# Side-chain swaps in an antibody Fv against a GntR family regulator

The target was a GntR family transcriptional regulator from Actinomycetota.

Target sequence: MNGGVVEIVLSNSSGVPLYEQITSQIRAAILTGQLPEGAPLVSLRQLARDLQVSLITVTRAYNDLAAEELITNVPGKGSYVLPVNRAAAQASARATVRDQLTRTVSTAHTAGLALSDVRDLLEEVWNENQRG

Starting Fv, numbered sequentially along each chain: VH: EVKLHQSGAELVNPGASVKISCKAPGYILGFLAIEWVKQRPGHGLEWIGEIRLLSGKTNYNEKFKDKATFTADTSSNTAYMQLSSLTSDDSAVYYCAKGRASYWGQGTTVTVSS VL: DIELTQSPSSMYASLGERVTITCKASQDIDDWLNWFQQKPGKSPKTLIYHADNLDDGVPSRFSGSGSGQDYSLIISSLEFEDMGIYYCLQNYKTPFTFGGGTKLELK

Predicted starting complex, target first:
């Protein structure tokens, strides 16, 4: 694997705010080990230019990652990846997925979808999103 | 400063193929797609397509899908574009770029002899 | 494909003059519009990204404006080094597409 190299792909049509798209992809890279503990992140300005988004957008993303204790922002020095407790991170991710599924199931019930319909959709979405 | 470095000029015969390289510096984080662009007088600039260096995933402009083939070598951060079945219409300067066409290589002139 | 119509195709301007170049997209491109400059024999150099963001190292006399389908590049006070060809580019949706260019020459 190309250690310390992470691709971020932004979608104009996803309905997800750009800062959240950035946050989720960096979080995934940290949790999978693509960005190892202690790795420096690229500067806010460089990432904003690379992604063609405002500095405010990137700043929001980095601040959200810091609030999640995935990175630390060191004034005058930059941002760095923090050690990851993978068991705790996975448990937290599982709780988030469960919460999202709860909302999805509620929508499906309102629309009259059967469990088999939802299962088929889940498999379809899973296969479409295997690499982000 | 980040620089994309392209292979040198090519003089080729009609019907042949040519392969142009584009070396990108390694980034820890960012958008790692390499865009390919054709420029010739009277036809402006045309986006040929892109390749994502890490995954190798390609997206071709339909106009060029039977002309251009993209590959990448992730160990060297190098993208390649092969142009096949060359005609005089393929004579142009070809650029690679990154960051959704924000950072450009120096260009590679391809001349197809008539 | 998203078509970009750039105006004018060429122009002469005097040093110190305010210059405006326009780019109209065939559909809303949500500010995903770049401006770049190309000098003879040189590769493109981005000036403005995402409609109005000045790229690093670009003089502050350059600015971008617009939204939706209508965008402009403005040079507040033309300098000799600003001669060249200016292009707009949409990177909203593939295939990415370019304006036809504006050749800017000293009067």
């Amino acid at each position: 694997m190309n250690g310390g190299v992470v691709e971020i792909v932004l979608s104009n049509s996803s309905g997800v705010p750009l800062y959240e798209q950035i946050t989720s992809q960096i979080r995934a890279a940290i949790l999978t080990g693509q960005l190892p503990e202690g790795a420096p992140l690229v500067s806010l300005r460089q990432l904003a230019r690379d992604l063609q988004v405002s500095l405010i957008t990137v700043t929001r993303a980095y601040n959200d990652l810091a609030a999640e204790e995935l990175i630390t922002n060191v004034p005058g020095k930059g941002s760095y990846v923090l050690p990851v407790n993978r068991a705790a991170a996975q448990a937290s991710a599982r709780a988030t997925v469960r919460d999202q599924l709860t909302r999805t199931v509620s929508t499906a019930h309102t629309a009259g979808l059967a469990l088999s319909d939802v299962r088929d959709l889940l498999e379809e979405v899973w296969n479409e999103n295997q690499r982000g | 400063e980040v620089k994309l470095h392209q292979s040198g000029a090519e003089l080729v015969n009609p019907g042949a193929s040519v392969k142009i390289s584009c070396k990108a510096p390694g980034y820890i984080l960012g958008f790692l797609a390499i865009e390919w662009v054709k420029q010739r007088p009277g036809h402006g600039l045309e986006w040929i397509g892109e390749i994502r260096l890490l995954s190798g995933k390609t997206n071709y402009n339909e106009k060029f899908k039977d002309k251009a083939t993209f590959t990448a070598d992730t160990s060297s951060n190098t993208a390649y574009m092969q142009l096949s079945s060359l005609t005089s219409d393929d004579s142009a300067v070809y650029y690679c770029a990154k960051g959704r066409a924000s950072y450009w290589g120096q260009g590679t002139t391809v001349t197809v002899s008539s | 494909d998203i078509e970009l119509t750039q105006s004018p195709s060429s122009m002469y301007a005097s040093l110190g003059e305010r210059v405006t170049i326009t780019c109209k997209a065939s559909q809303d491109i949500d500010d995903w519009l770049n401006w770049f400059q190309q000098k003879p024999g040189k590769s493109p150099k981005t000036l403005i990204y995402h409609a109005d963001n000045l790229d690093d190292g670009v003089p502050s006399r350059f600015s971008g404006s617009g939204s939706g389908q209508d965008y402009s590049l403005i040079i507040s006070s033309l300098e000799f080094e600003d001669m060249g060809i200016y292009y707009c580019l949409q990177n909203y949706k593939t295939p990415f597409t370019f304006g036809g260019g504006t050749k800017l020459e000293l009067k």

All structures and effects on binding were computed, and none was tested by experiment.

## H:Y103E

The first mutant replaced Y103 in CDR-H3 with glutamate (H: and L: mark the antibody's heavy and light chains, and unprefixed residues are the target's). The starting design had no reliable pose, so the tyrosine's partners were unknown. The call for H:Y103E was that predicted binding went down. The pose stayed uncertain, offering no explanation, and the starting design remained the template.

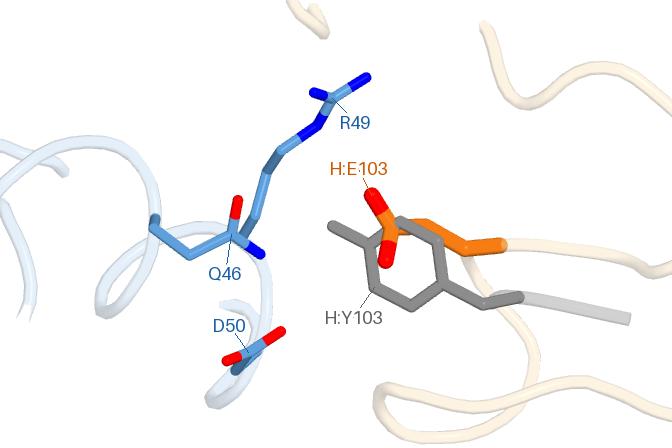
H:Y103E near Q46, R49 and D50, with the old side chain in gray, the new one in orange and target residues in blue. Only one of the repeated predictions is pictured each time, with dashes for its possible hydrogen bonds; the discussion ignores those that don't recur across predictions.

## H:Y27V

H:Y27, in CDR-H1, likewise had no assignable contacts. Relative to the template, valine seemed to favor complex formation in the model, and the mutant became the new template. A pose now emerged, with H:V27 grazing V5. Removing the bulky ring may have let the loop settle against the target.

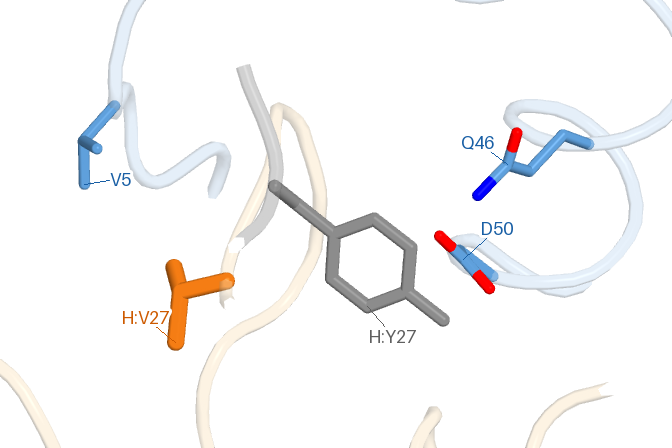
H:Y27V with V5, Q46 and D50.

## H:I28K and H:F31N

In the same loop, H:I28 brushed G4, V6, V42, Q46 and D50, while H:F31 rested on V9. The pair was worth a look because it improved predicted binding, and it was carried forward.

H:K28 formed a backbone-to-backbone hydrogen bond with V6. H:N31 lay against D50 and bonded to it through its own backbone, and H:L32 gained packing on V5. Meanwhile H:L29 left L47, and the hydrogen bonds from H:S102 to R49 and H:Y103 to D50 disappeared. Better main-chain pairing plausibly outweighed these losses, though neither swap could be credited alone.

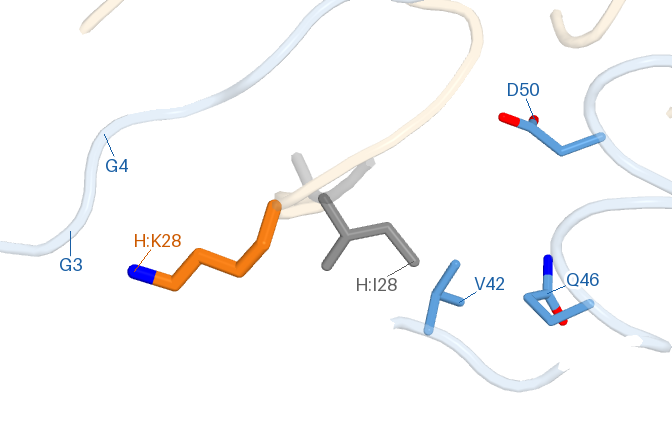
H:I28K with G3, G4, V42, Q46 and D50.

## H:V27I, H:S102G and L:N34T

H:V27 only grazed V5, whereas H:S102 in CDR-H3 and L:N34 in CDR-L1 each hydrogen-bonded to Q52. Here the prediction was that binding went up, and all three swaps entered the template.

H:I27 lightly touched V5, Q46 and D50, and H:L54 gained contact with N2. H:G102 and L:T34 merely skimmed Q52. Their lost hydrogen bonds were evidently dispensable in this combination, but the contacts did not clearly explain the gain.

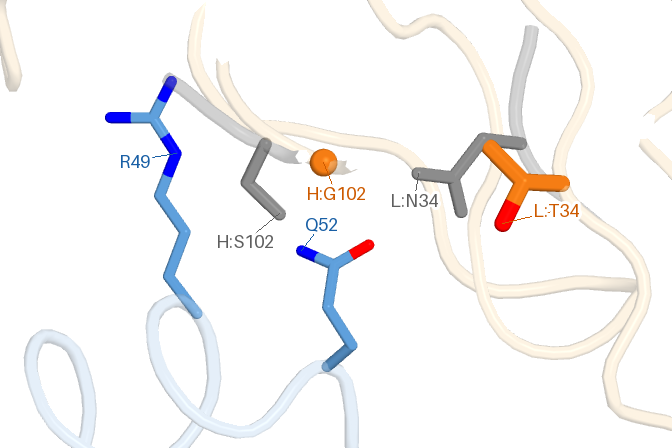
H:S102G and L:N34T with R49 and Q52.

## H:L29F and H:G30V

H:L29 nestled among V6, I8, I26 and V42, and the backbone of H:G30 paired with those of V6 and I8. Compared with the template, the double swap appeared to disfavor the modeled complex, and it was dropped.

H:F29 reached L35 and L41 but left I8, while H:V30 packed against L47 and lost the glycine's hydrogen bonds. Backbone bonding to V6 passed from H:K28 and H:G30 to H:F29 and H:N31, and H:N31 let go of D50. The added bulk probably forced the loop out of register.

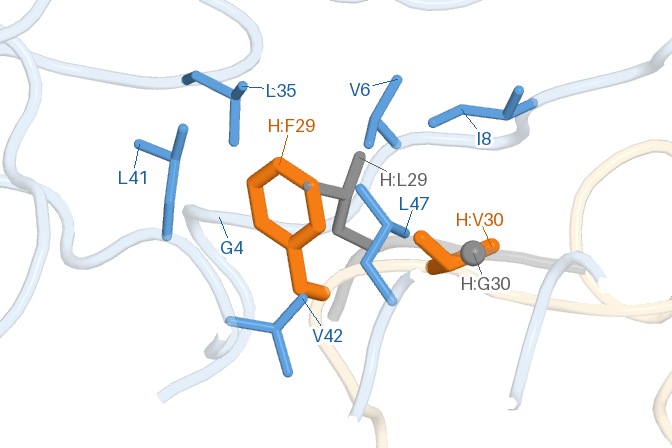
H:L29F and H:G30V with G4, V6, I8, L35, L41, V42 and L47.

## H:K57R and L:K93R

Neither lysine, in CDR-H2 and CDR-L3 respectively, had a lasting target contact. This mutant was of interest because it did not appreciably move predicted binding, and the template stood. The arginines found no steady partners either, as might be expected when charge is conserved outside the interface.

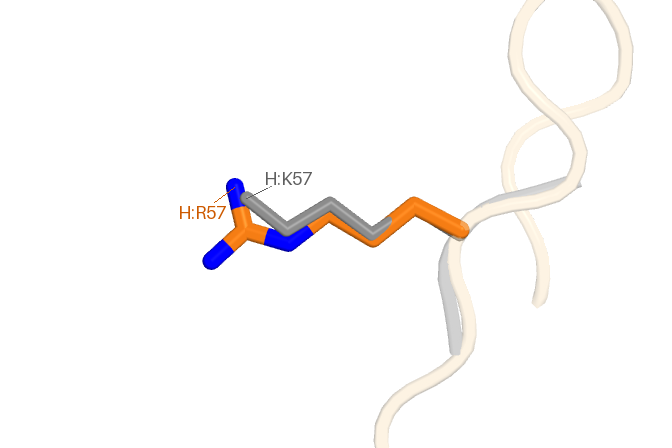
H:K57R, with no target residue close enough to draw.

## H:L32Y and L:W32I

H:L32 lay on V5 and E7. L:W32, in CDR-L1, hydrogen-bonded to N12 and packed against N12, L18 and Q52. The call was that predicted binding fell sharply, and the mutant was discarded. No reliable pose remained. Losing the broad indole, crowding the heavy-chain site with tyrosine, or both could have been responsible.

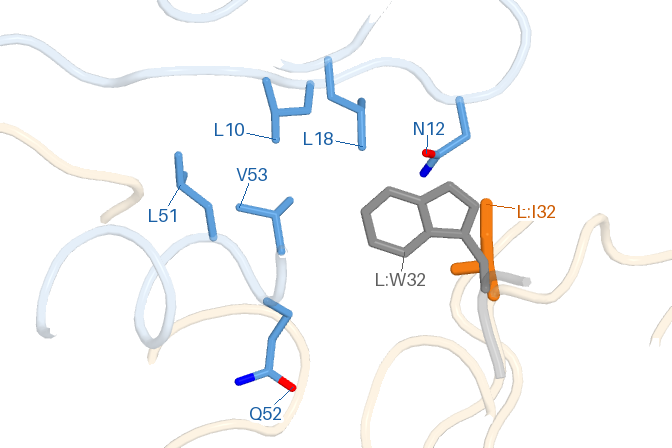
L:W32I with L10, N12, L18, L51, Q52 and V53.

## H:K57R

This mutant changed only H:K57, which had no steady partner. Relative to the template, arginine seemed to leave modeled complex formation essentially unaffected, and it was not kept. It again made no lasting contact, although packing on R49 shifted from L:D56 to L:D55.

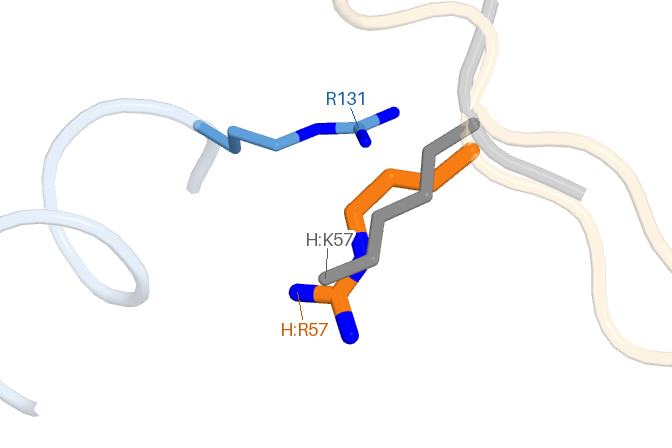
H:K57R with R131.

## H:A101L and L:D31N

Neither H:A101 in CDR-H3 nor L:D31 in CDR-L1 touched the target consistently. The pair merited attention because it strengthened predicted binding, and it joined the template. The new residues also lacked steady contacts, and H:L54 lost its packing on N2, so the contacts did not account for the result.

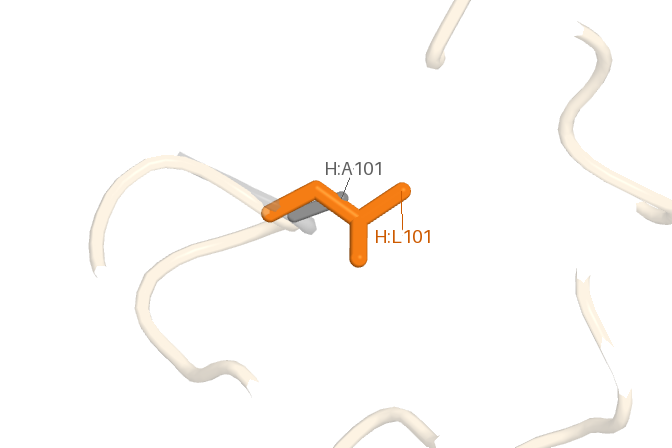
H:A101L, with no target residue near enough to show.

## H:N31Y and H:A33G

H:N31 packed on D50 and bonded to it through the backbone, while its CDR-H1 neighbor H:A33 just reached E7. The prediction was that binding went down, so the template was unchanged.

H:Y31 kept the backbone bond but packed on V9 instead of D50, as the earlier phenylalanine had. H:G33 still grazed E7. A compact residue may suit position 31 better than a ring, although the glycine could also have loosened the loop.

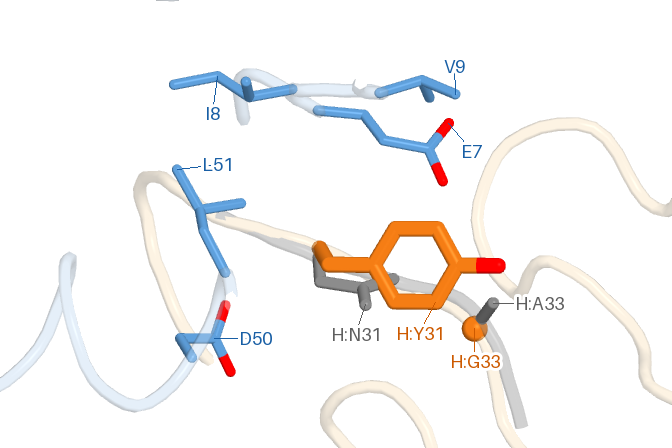
H:N31Y and H:A33G with E7, I8, V9, D50 and L51.

## L:W32F

L:W32 now covered N12, L18, Q52 and V53 and retained its hydrogen bond to N12. Against the template, phenylalanine seemed to disfavor the computed complex, and tryptophan stayed.

The smaller ring kept N12, L18 and V53 but lost Q52 and the hydrogen bond. L:H50 took up packing on V53 as L:Y49 lost it, and L:N53 left S54. This single swap suggested that the site used the indole's breadth and its NH donor, both of which phenylalanine lacks.

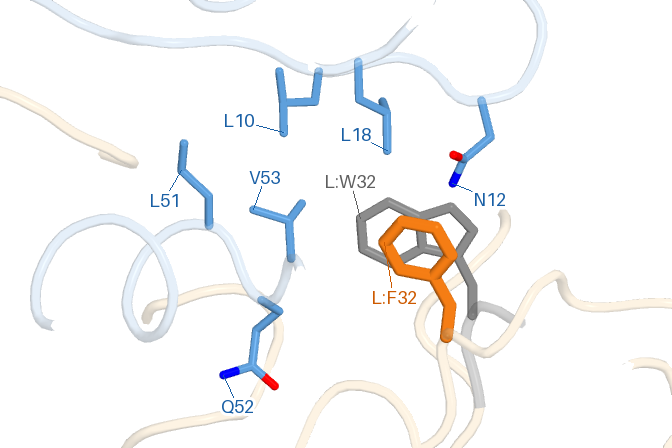
L:W32F with L10, N12, L18, L51, Q52 and V53.

## H:K28V, L:W32V and L:Y49H

H:K28 paired with the V6 backbone, L:W32 spanned N12, L18, Q52 and V53, and the framework residue L:Y49 rested on Q52 and V53. The combination was notable because it severely impaired predicted binding, and it was set aside.

H:V28 preserved the backbone bond. L:H49 hydrogen-bonded to the backbones of A48 and V53 and packed on A48, R49 and Q52, but L:V32 scarcely reached N12 and Q52. Given the other swaps at L:W32, losing the indole was the likeliest cause, and the histidine's new bonds did not rescue the mutant.

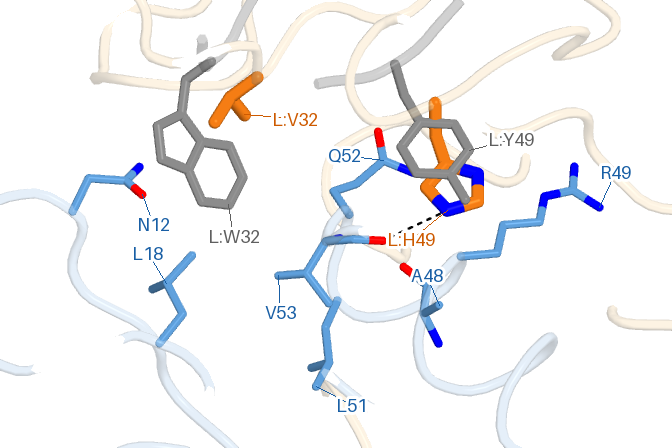
L:Y49H and L:W32V with N12, L18, A48, R49, L51, Q52 and V53.

## H:G30I

H:G30 held V6 and I8 through main-chain hydrogen bonds. The call for isoleucine was that predicted binding dropped steeply, and glycine was retained.

H:I30 packed against V6, I8, V42 and L47, but the glycine's bonds vanished. H:K28 also lost its bond to V6, and H:L29 lost V6 and I8. Like valine before it, the branched side chain apparently gained hydrophobic contact by disrupting the backbone pairing.

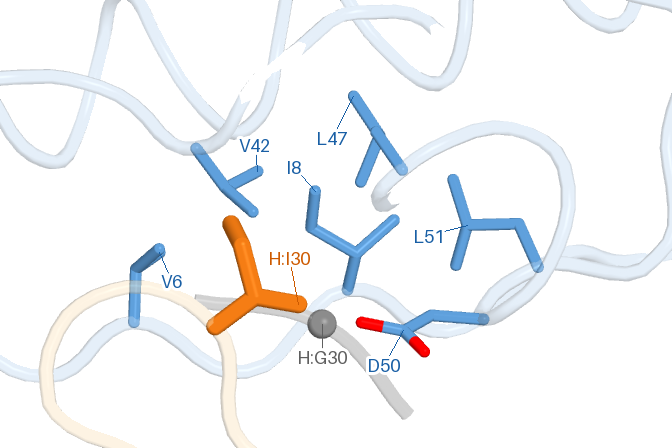
H:G30I with V6, I8, V42, L47, D50 and L51.

## H:G99A

H:G99, in CDR-H3, sat at the edge of contact with D50 and Q52. Relative to the template, alanine seemed to favor complex formation in the model, and it was adopted.

H:A99 packed on D50, H:Y103 gained a hydrogen bond to Q52, and L:D56 formed a salt bridge with R45. The methyl group probably filled a small gap and may have steadied the loop.

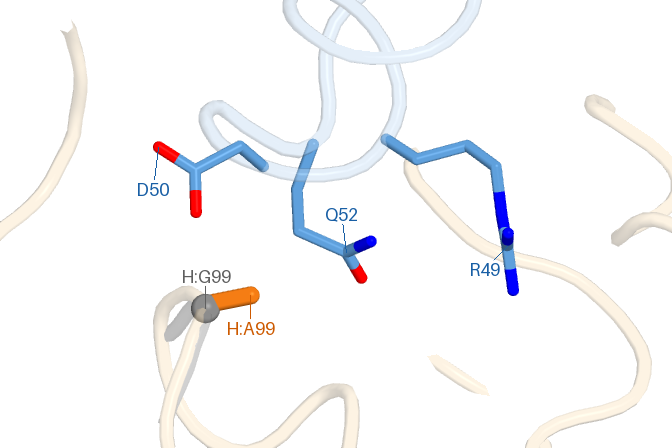
H:G99A with R49, D50 and Q52.

## L:Y49F, L:N91G and L:Y92E

L:Y49 lay against Q52 and V53. In CDR-L3, L:N91 brushed N12, while L:Y92 packed on N12 and bonded to it through the backbone. The set deserved a look because it weakened predicted binding, and it was not carried forward.

L:F49 kept its partners and added R49, L:G91 had no steady contact, and L:E92 still packed on and hydrogen-bonded to N12. H:Y103 lost its bond to Q52. That loss may have contributed, but no single swap could be blamed.

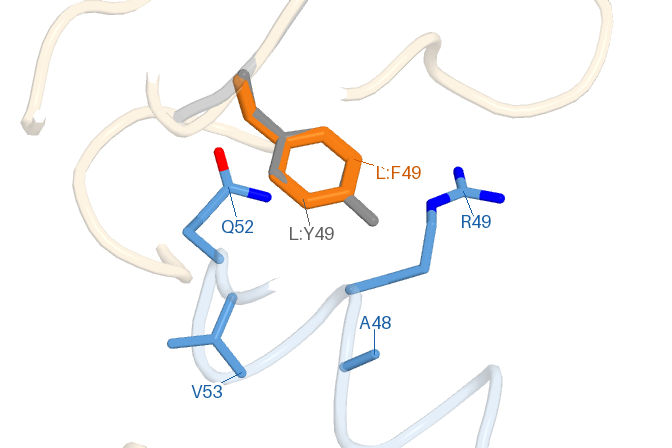
L:Y49F with A48, R49, Q52 and V53.

## H:I27V, H:L54F and L:Y92E

H:I27 grazed V5 and D50, H:L54 in CDR-H2 grazed V5 and E7, and L:Y92 engaged N12 by packing and a backbone bond. The prediction was that binding fell markedly, and the template stood.

H:V27 kept the same light contacts, H:F54 packed on M1 and N2, and L:E92 touched N12 without a hydrogen bond. The H:Y103–Q52 bond and the L:D56–R45 salt bridge were both lost. Packing on a probably mobile chain end seemed poor compensation. Both mutants containing L:Y92E lost the Q52 bond, but that swap was never tried alone.

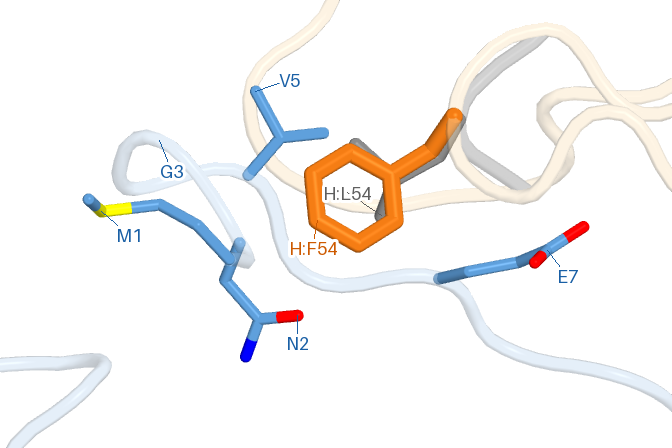
H:L54F with M1, N2, G3, V5 and E7.

## The resulting design

The best design was the template established by H:G99A. It differed from the start by H:Y27I, H:I28K, H:F31N, H:G99A, H:A101L, H:S102G, L:D31N and L:N34T. Its predicted binding was far better, and its interface was modeled with confidence.

Final Fv: VH: EVKLHQSGAELVNPGASVKISCKAPGIKLGNLAIEWVKQRPGHGLEWIGEIRLLSGKTNYNEKFKDKATFTADTSSNTAYMQLSSLTSDDSAVYYCAKARLGYWGQGTTVTVSS VL: DIELTQSPSSMYASLGERVTITCKASQDIDNWLTWFQQKPGKSPKTLIYHADNLDDGVPSRFSGSGSGQDYSLIISSLEFEDMGIYYCLQNYKTPFTFGGGTKLELK

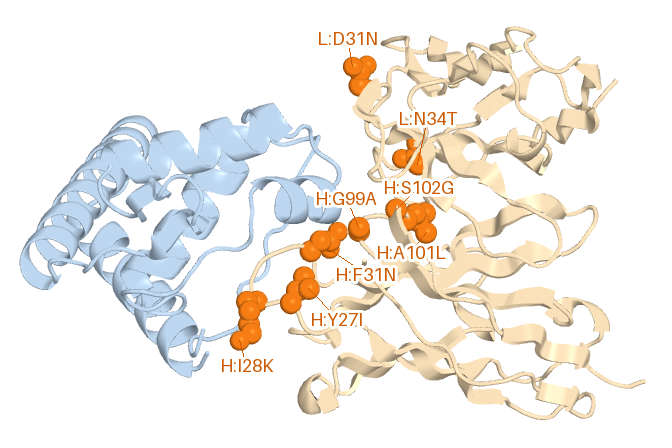
The final complex, with the target in pale blue, the Fv in pale orange and side chains that differ from the start as orange spheres.

## What the target wanted from a binder

Along the target's N-terminal loop, the predictions favored main-chain pairing, from H:K28 to V6 and from H:G30 to V6 and I8. Glycine at position 30 appeared essential to this arrangement. It was flanked by the aliphatic H:L29 among V6, I8, I26 and V42, and the compact, polar H:N31 at D50. H:L32 covered V5 and E7.

Around N12, L18, Q52 and V53, the models favored the large, hydrogen-bonding ring of L:W32, supported by the tyrosines L:Y49 and L:Y92. Alanine suited H:99 beside D50, and H:Y103 bonded to R49 and Q52.

Complementary charges completed the modeled interface, although no swap tested them directly. H:K98 met D50, H:R52 met E7, L:D55 met R49, and L:D56 met both R45 and R49.

The predictions argued most clearly against branched side chains at H:30 and against shrinking L:W32. Less firmly, because other swaps came with them, they disfavored aromatic rings at heavy-chain positions 29, 31, 32 and 54, and glutamate at L:92. Extra packing did not pay in these models when it displaced the backbone hydrogen bonds of CDR-H1.